Designing a minibinder against a bacterial polymer-forming cytoskeletal protein

An exposed β-strand poses a double chemical problem: its backbone needs hydrogen-bond partners, while its mix of greasy and charged side chains needs compatible neighbours. The site on this target, a bacterial polymer-forming cytoskeletal protein, presents two such strands joined by a loop. Nothing here is tested at the bench; all structures and binding effects are model predictions.

Target: MKKTKDEINAFLGKDTEFEGKFSFTGAVRVDGKISGEIFSNGTLIVGESAAIKAQIHVADIIISGEVHGDILAEKKIEITVPGKLFGNIKTPKLVLEEGVIFEGNCKMKNLKQETEKDTALSPKKTEGLSVLK

Starting binder: DDEFELIIRLKGNKLTAKVRKISNDKAQDIILKASPGSKGFPKFIFELDEKNGKLKAYFKDSDKKKFLILQ

The two are predicted to dock like this:
């Protein structure tokens, strides 16, 4: 087993079960079962033996196990073999390895869109500005 | 400005992606299908380019070219 940068802050081992709200910073690897809610500004690593049924809000997530639920990943969602994801996701980058299972909707929205405005958010004062940008 | 909704099904070795581009209350749908690659494990990548707001979608297969979904 190899830790690429050795920054995993916590580890939920195989055969562990957790139900509730799970919150962390940094990188966490899960190989057990979690249900409920997961929130972090860091990275969630879902190992091959993990089973997660949760609403997930993280920066990055790497899925090699089974996940059911909705995921908001502010940077990236990656699913690697033999990962399975069922649910809706929102992320600017989605990477799917051939052989994984993903079934759901993915929303991608440009958070840093340059909406041309004079100085501040105008209440529709110039109807053509956004189109003609 | 642009918002993309992707309905993705990847089961076994078949990828189907329906991409819906939403811009100024208008929506456009584009359907992408990919067959299994040859050897290896090609990656299917969907990425929103933060600089220009365009969606890039591609994959690599031994003989297949990259596919771009929307710009």
């Amino acid at each position: 087993m190899k830790k690429t940068k050795d920054e995993i802050n916590a580890f939920l081992g195989k055969d562990t079960e957790f139900e509730g709200k799970f919150s962390f910073t940094g990188a966490v690897r899960v190989d057990g079962k979690i249900s409920g809610e997961i929130f972090s500004n860091g990275t969630l690593i879902v190992g091959e033996s993990a089973a997660i049924k949760a609403q997930i809000h993280v920066a990055d997530i790497i899925i090699s196990g089974e996940v059911h639920g909705d995921i908001l990943a502010e940077k990236k969602i990656e699913i690697t073999v033999p990962g399975k994801l069922f649910g809706n996701i929102k992320t600017p980058k989605l990477v799917l390895e051939e052989g994984v299972i993903f079934e759901g909707n993915c929303k991608m929205k440009n958070l840093k869109q340059e909406t041309e405005k004079d100085t501040a958010l105008s209440p529709k004062k110039t109807e053509g500005l956004s189109v003609l940008k | 400005d642009d918002e993309f909704e992707l309905i993705i099904r990847l089961k076994g070795n078949k990828l189907t992606a329906k991409v819906r581009k939403i811009s100024n209350d208008k929506a456009q749908d584009i359907i992408l299908k990919a067959s299994p690659g040859s050897k290896g494990f090609p990656k299917f990548i969907f990425e929103l380019d933060e600089k220009n707001g365009k969606l890039k979608a591609y994959f690599k297969d031994s003989d297949k070219k990259k596919f771009l979904i929307l710009q």

At the start, binder strand 1 pairs with target F102 to M108, and binder strand 4 with target P92 to E98. The binder has 71 residues, so every higher number belongs to the target. Each trial mutates the best design so far, called the parent sequence.

Q: What verdict would you give I8T+K11V+L55Y for binding the target?

A: Unfavourable; predicted binding goes down. In the parent sequence, strand 1 rests I8 against target F102 and ion-pairs K11 with E103, while L55 only grazes M108. The variant has no reliable placement, so lost hydrophobic contact and lost charge are only possible explanations.

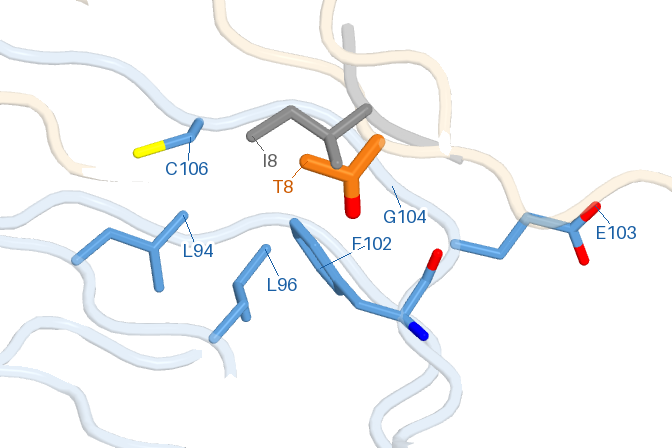
I8T near target F102 and G104, overlaid on the parent pose, with the old side chain gray, the new one orange and the target blue. Throughout, dashed lines are the polar contacts of just the one model drawn; the description keeps to bonds found in a majority of the models.

Q: How would you characterise the impact of L10Y+S62K on the bound state?

A: It is predicted to be greatly stabilised, and this becomes the parent sequence. Y10 keeps leucine's contacts with target L96 and V100 and its backbone bond to F102. The binder shifts, bringing I45 against K93. Loop position 62 makes no lasting contact, so the larger ring is the likelier, though unisolated, cause.

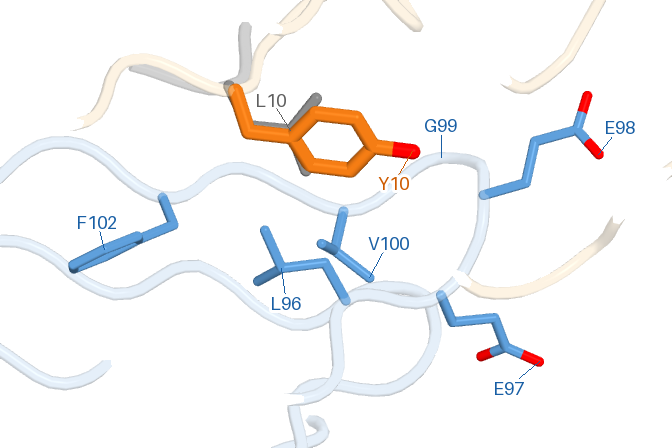
L10Y beside target L96, V100 and F102, with the old binder overlaid on the new pose.

Q: Does E47V+L48I retain less affinity than the parent sequence?

A: Yes, it is predicted to retain far less. On strand 4, E47 forms a salt bridge with target K93, and L48 nestles among P92, M108, K109 and N110. Valine cannot ion-pair and isoleucine branches closer to the backbone, but without a dependable pose neither can be singled out.

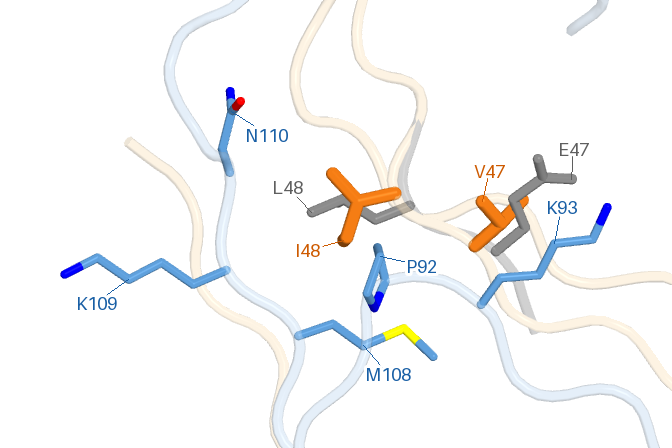
E47V and L48I near target P92, K93 and M108, overlaid on the parent pose.

Q: Gain, loss or no change from E3K+I45V+E47L?

A: A large predicted loss. The binder shifts, and K3 only brushes target K109, which E3 lies against. V45 still meets K93 and V95, but L47 touches K93 without a salt bridge. Removing acids and adding a lysine may be costly beside this lysine-rich surface.

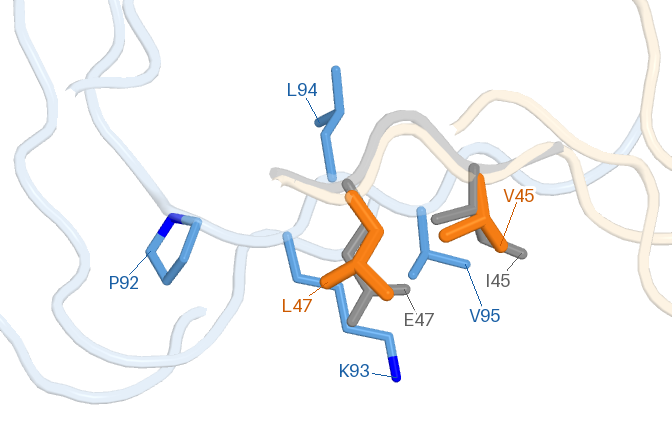
I45V and E47L beside target K93 and V95, with the old binder overlaid on the new pose.

Q: Would F4H+F46W+L48T+E50K be a step backward?

A: Yes, predicted binding worsens sharply. In the parent sequence, F4 bonds to the backbone of target M108, F46 lies against L94 and M108, L48 meets P92, and E50 skims N110. Crowding by tryptophan or poorer packing by threonine could matter, but the variant's placement is too uncertain to tell.

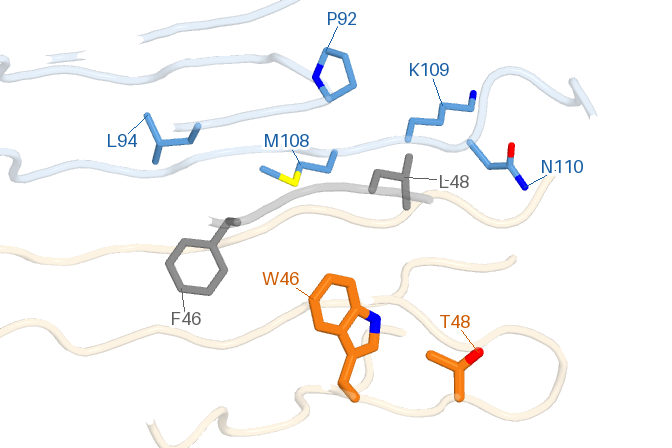
F46W and L48T near target P92, L94 and M108, overlaid on the parent pose.

Q: What verdict would you give F4Y+T16N+P42A?

A: Favourable; predicted binding goes up, and all three mutations are kept. Y4 and A42 preserve backbone bonds to target M108 and E98, and position 16 stays off the interface. The pose shifts, but the contacts do not explain the gain. Alanine may suit strand 4 better than rigid proline.

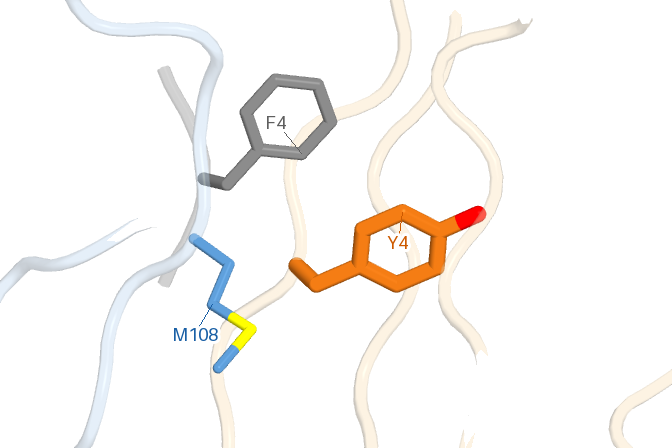
F4Y beside target M108.

Q: How does D1S+I7V+I45F affect the bound state?

A: It is predicted to be destabilised. S1 removes a like-charge encounter with target E114, position 7 still grazes G104 and N105, and F45 meets V95 as isoleucine does. However, the E47 salt bridge to K93 disappears, perhaps because the bulkier ring disturbs strand 4.

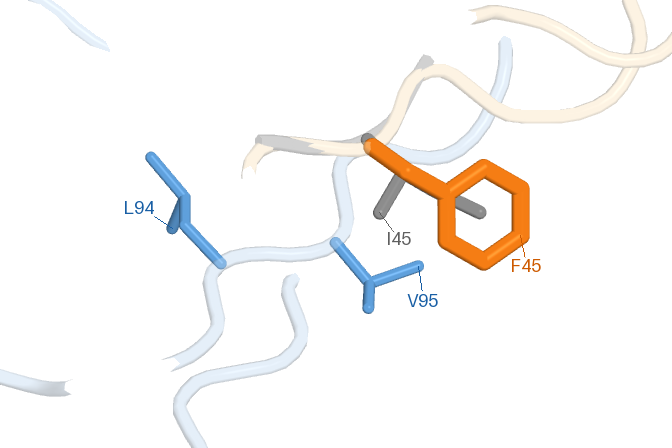
I45F beside target L94 and V95, with the old binder overlaid on the new pose.

Q: Does D2N+A34V+E47V+D63N retain less affinity than the parent sequence?

A: No, it is predicted to hold more, and it becomes the parent sequence. V47 lies against target K93 without the salt bridge, N2 brushes K109 as well as M108, and positions 34 and 63 make no persistent contact. Valine's preference for strands may help. The bridge is evidently dispensable here, which turns suspicion in the earlier E47V+L48I trial toward L48I.

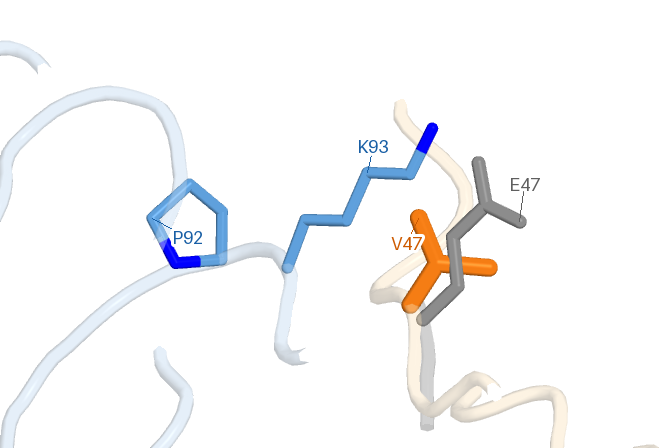
E47V beside target P92 and K93, with the old binder overlaid on the new pose.

Q: Gain, loss or no change from I7V+I22E+A42I?

A: A predicted loss. I42 keeps the backbone bond to target E98, V7 remains peripheral, position 22 stays clear of the target, and E5 gains contact with K107. These contacts leave the decline unexplained.

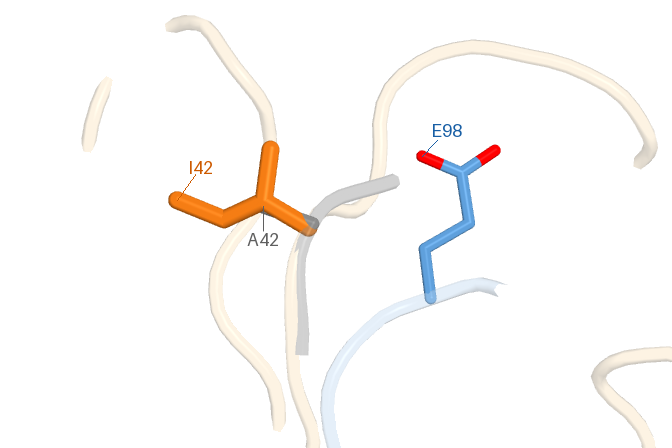
A42I beside target E98.

Q: Would R9V+N16W+F44Y be a step backward?

A: Yes, a large one in the prediction. V9 still touches target E103 but lacks arginine's complementary charge. Y44 keeps the backbone bond to L96, and W16 stays off the interface. Elsewhere, a hydrogen bond that Y10 makes to the E97 backbone in the parent sequence is lost, which may contribute.

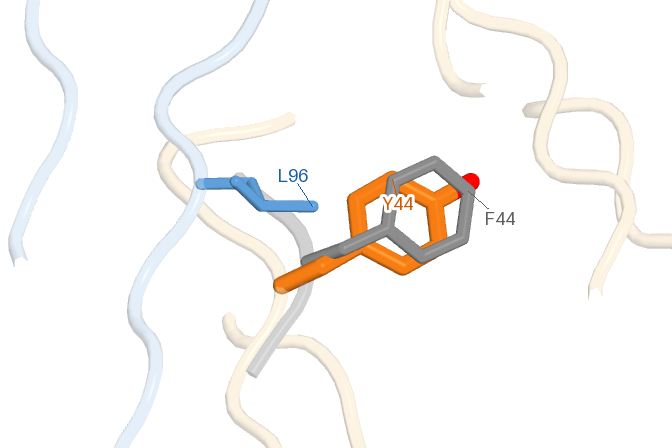
F44Y beside target L96.

Q: What verdict would you give I8M+K11H+I31Y?

A: Unfavourable; predicted binding goes down. M8 reaches target L94 as well as F102, H11 trades contact with I101 for a hydrogen bond to E103, and position 31 remains uninvolved. Y10 gains contact with E97, and binder G12 bonds to G99 and V100, while N13 loses its bond to G99. Added contacts need not mean a better fit.

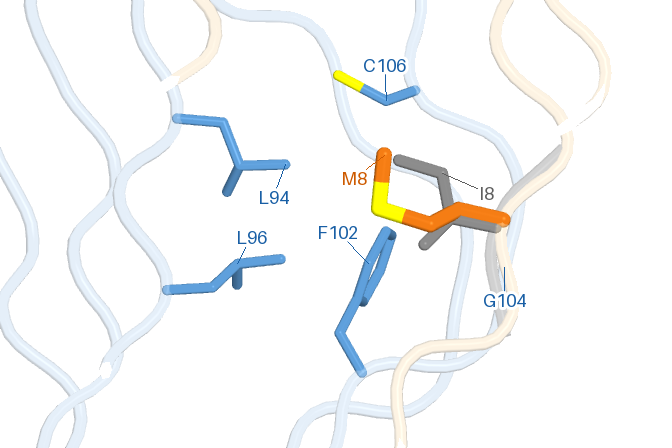
I8M among target L94, L96, F102 and C106.

Q: How would you characterise the impact of E3L+I7S+A42F+F44Y on the bound state?

A: It is predicted to be strongly destabilised. L3 touches target K107 and K109 but cannot form glutamate's salt bridge to K107. Positions 42 and 44 keep their backbone bonds. New links from S7 to N105 and from K43 to E78 do not compensate. The lost charge and the recurring F44Y are both suspects.

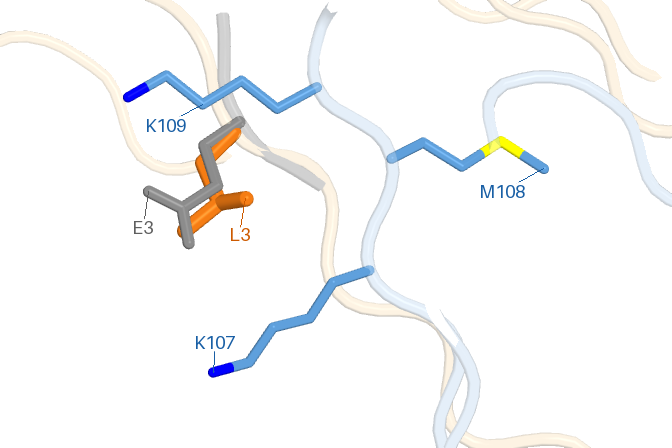
E3L beside target K107 and K109, with the old binder overlaid on the new pose.

Q: Does E3H+Y10F+R20Y retain less affinity than the parent sequence?

A: Yes, far less is predicted. H3 gives up the bridge to target K107. F10 still covers L96 and V100 but has no hydroxyl for the E97 backbone, and position 20 makes no lasting contact. The bond to G99 passes from N13 to G12, and salt bridges appear from D1 to K109 and from K43 to E78. The polar groups lost at 3 and 10 may matter more.

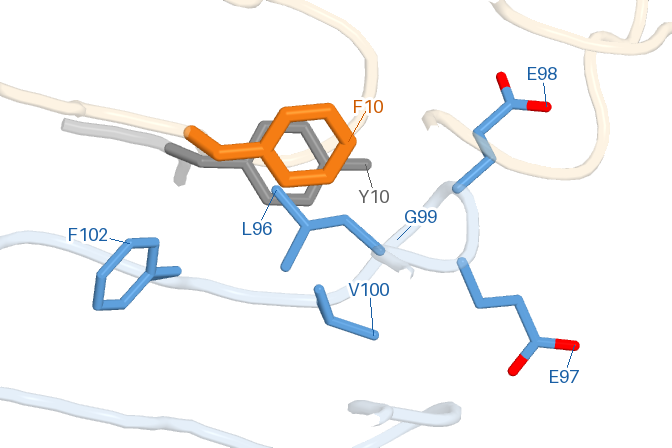
Y10F beside target L96, E97 and V100.

Q: Gain, loss or no change from L6K+I8K+F44L?

A: A large predicted loss, with no trustworthy pose. In the parent sequence, L6 lies against target C106 and M108, I8 meets F102, and F44 pairs with the L96 backbone. Forcing lysines into this greasy patch is probably costly, though the smaller side chain at 44 may contribute.

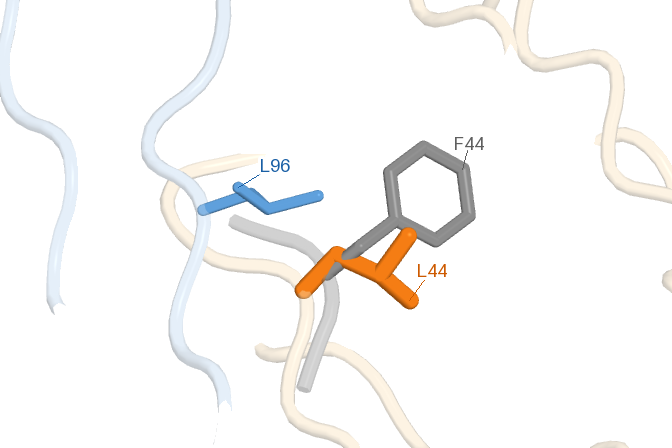
F44L near target L96.

Q: Would F41I+L48I be a step backward?

A: Yes, predicted binding worsens greatly. Loop residue F41 rests on target E98, which I41 hardly reaches. I48 keeps its backbone bond to P92 but exchanges N110 for M108, which L55 now also meets. Isoleucine's shape may fit poorly at either position.

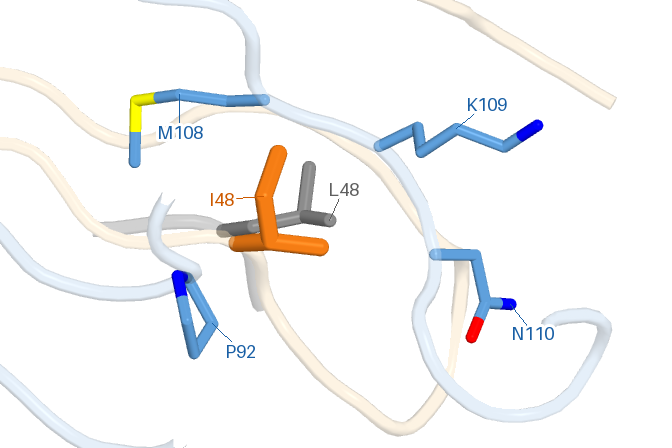
L48I among target P92, M108, K109 and N110.

Q: What verdict would you give Y10L+K18Y?

A: Very unfavourable; predicted binding falls steeply. L10 keeps target L96 but loses V100 and the bonds to E97 and F102. Other contacts go too: L6 with C106, K11 with I101, and N13 with G99, although K43 gains a bridge to E78. Position 18 stays off the interface, so Y10 appears to anchor this end of strand 1.

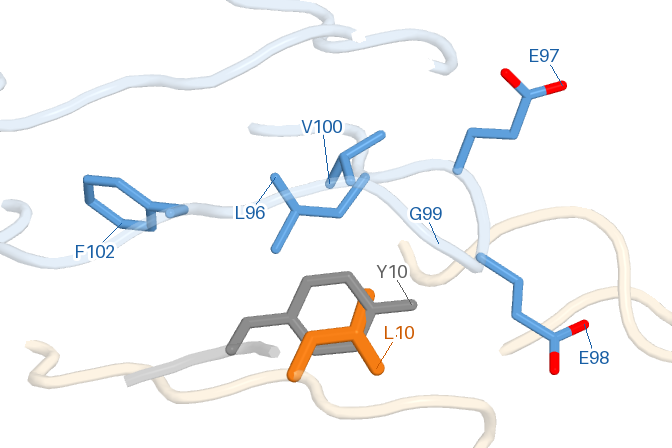
Y10L beside target L96, E97, V100 and F102.

The best design carries D2N+F4Y+L10Y+T16N+A34V+P42A+E47V+S62K+D63N. It has a confidently modelled interface and is predicted to bind far better than the start.

Final binder: DNEYELIIRYKGNKLNAKVRKISNDKAQDIILKVSPGSKGFAKFIFVLDEKNGKLKAYFKDKNKKKFLILQ

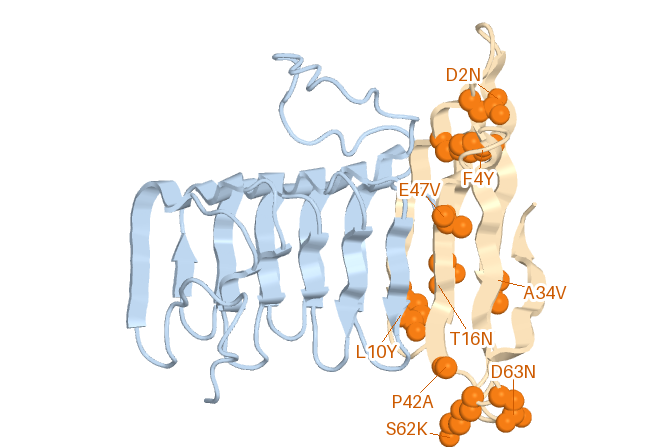
The final complex, with the target pale blue, the binder pale orange and the mutated side chains as orange spheres.

The predictions favour a binder that pairs backbones with both target strands, through positions 4, 6, 8 and 10 on one side and 42, 44, 46 and 48 on the other. Hydrophobic L6, I8 and F46 cover target L94, F102, C106 and M108, while L48 meets K109 and N110. The best-supported choice is tyrosine at 10, with its ring against L96 and V100 and its hydroxyl available to the E97 backbone.

Around these, the predictions favour an acid at 3 facing target K107, aromatics at 4 and 41, a small residue at 42, phenylalanine at 44 and isoleucine at 45, with valine accepted at 47. They argue against charged or polar residues at 6 and 8, tyrosine at 44, β-branching at 48, and trusting extra contacts alone. Every trial combines mutations, so each preference remains an inference.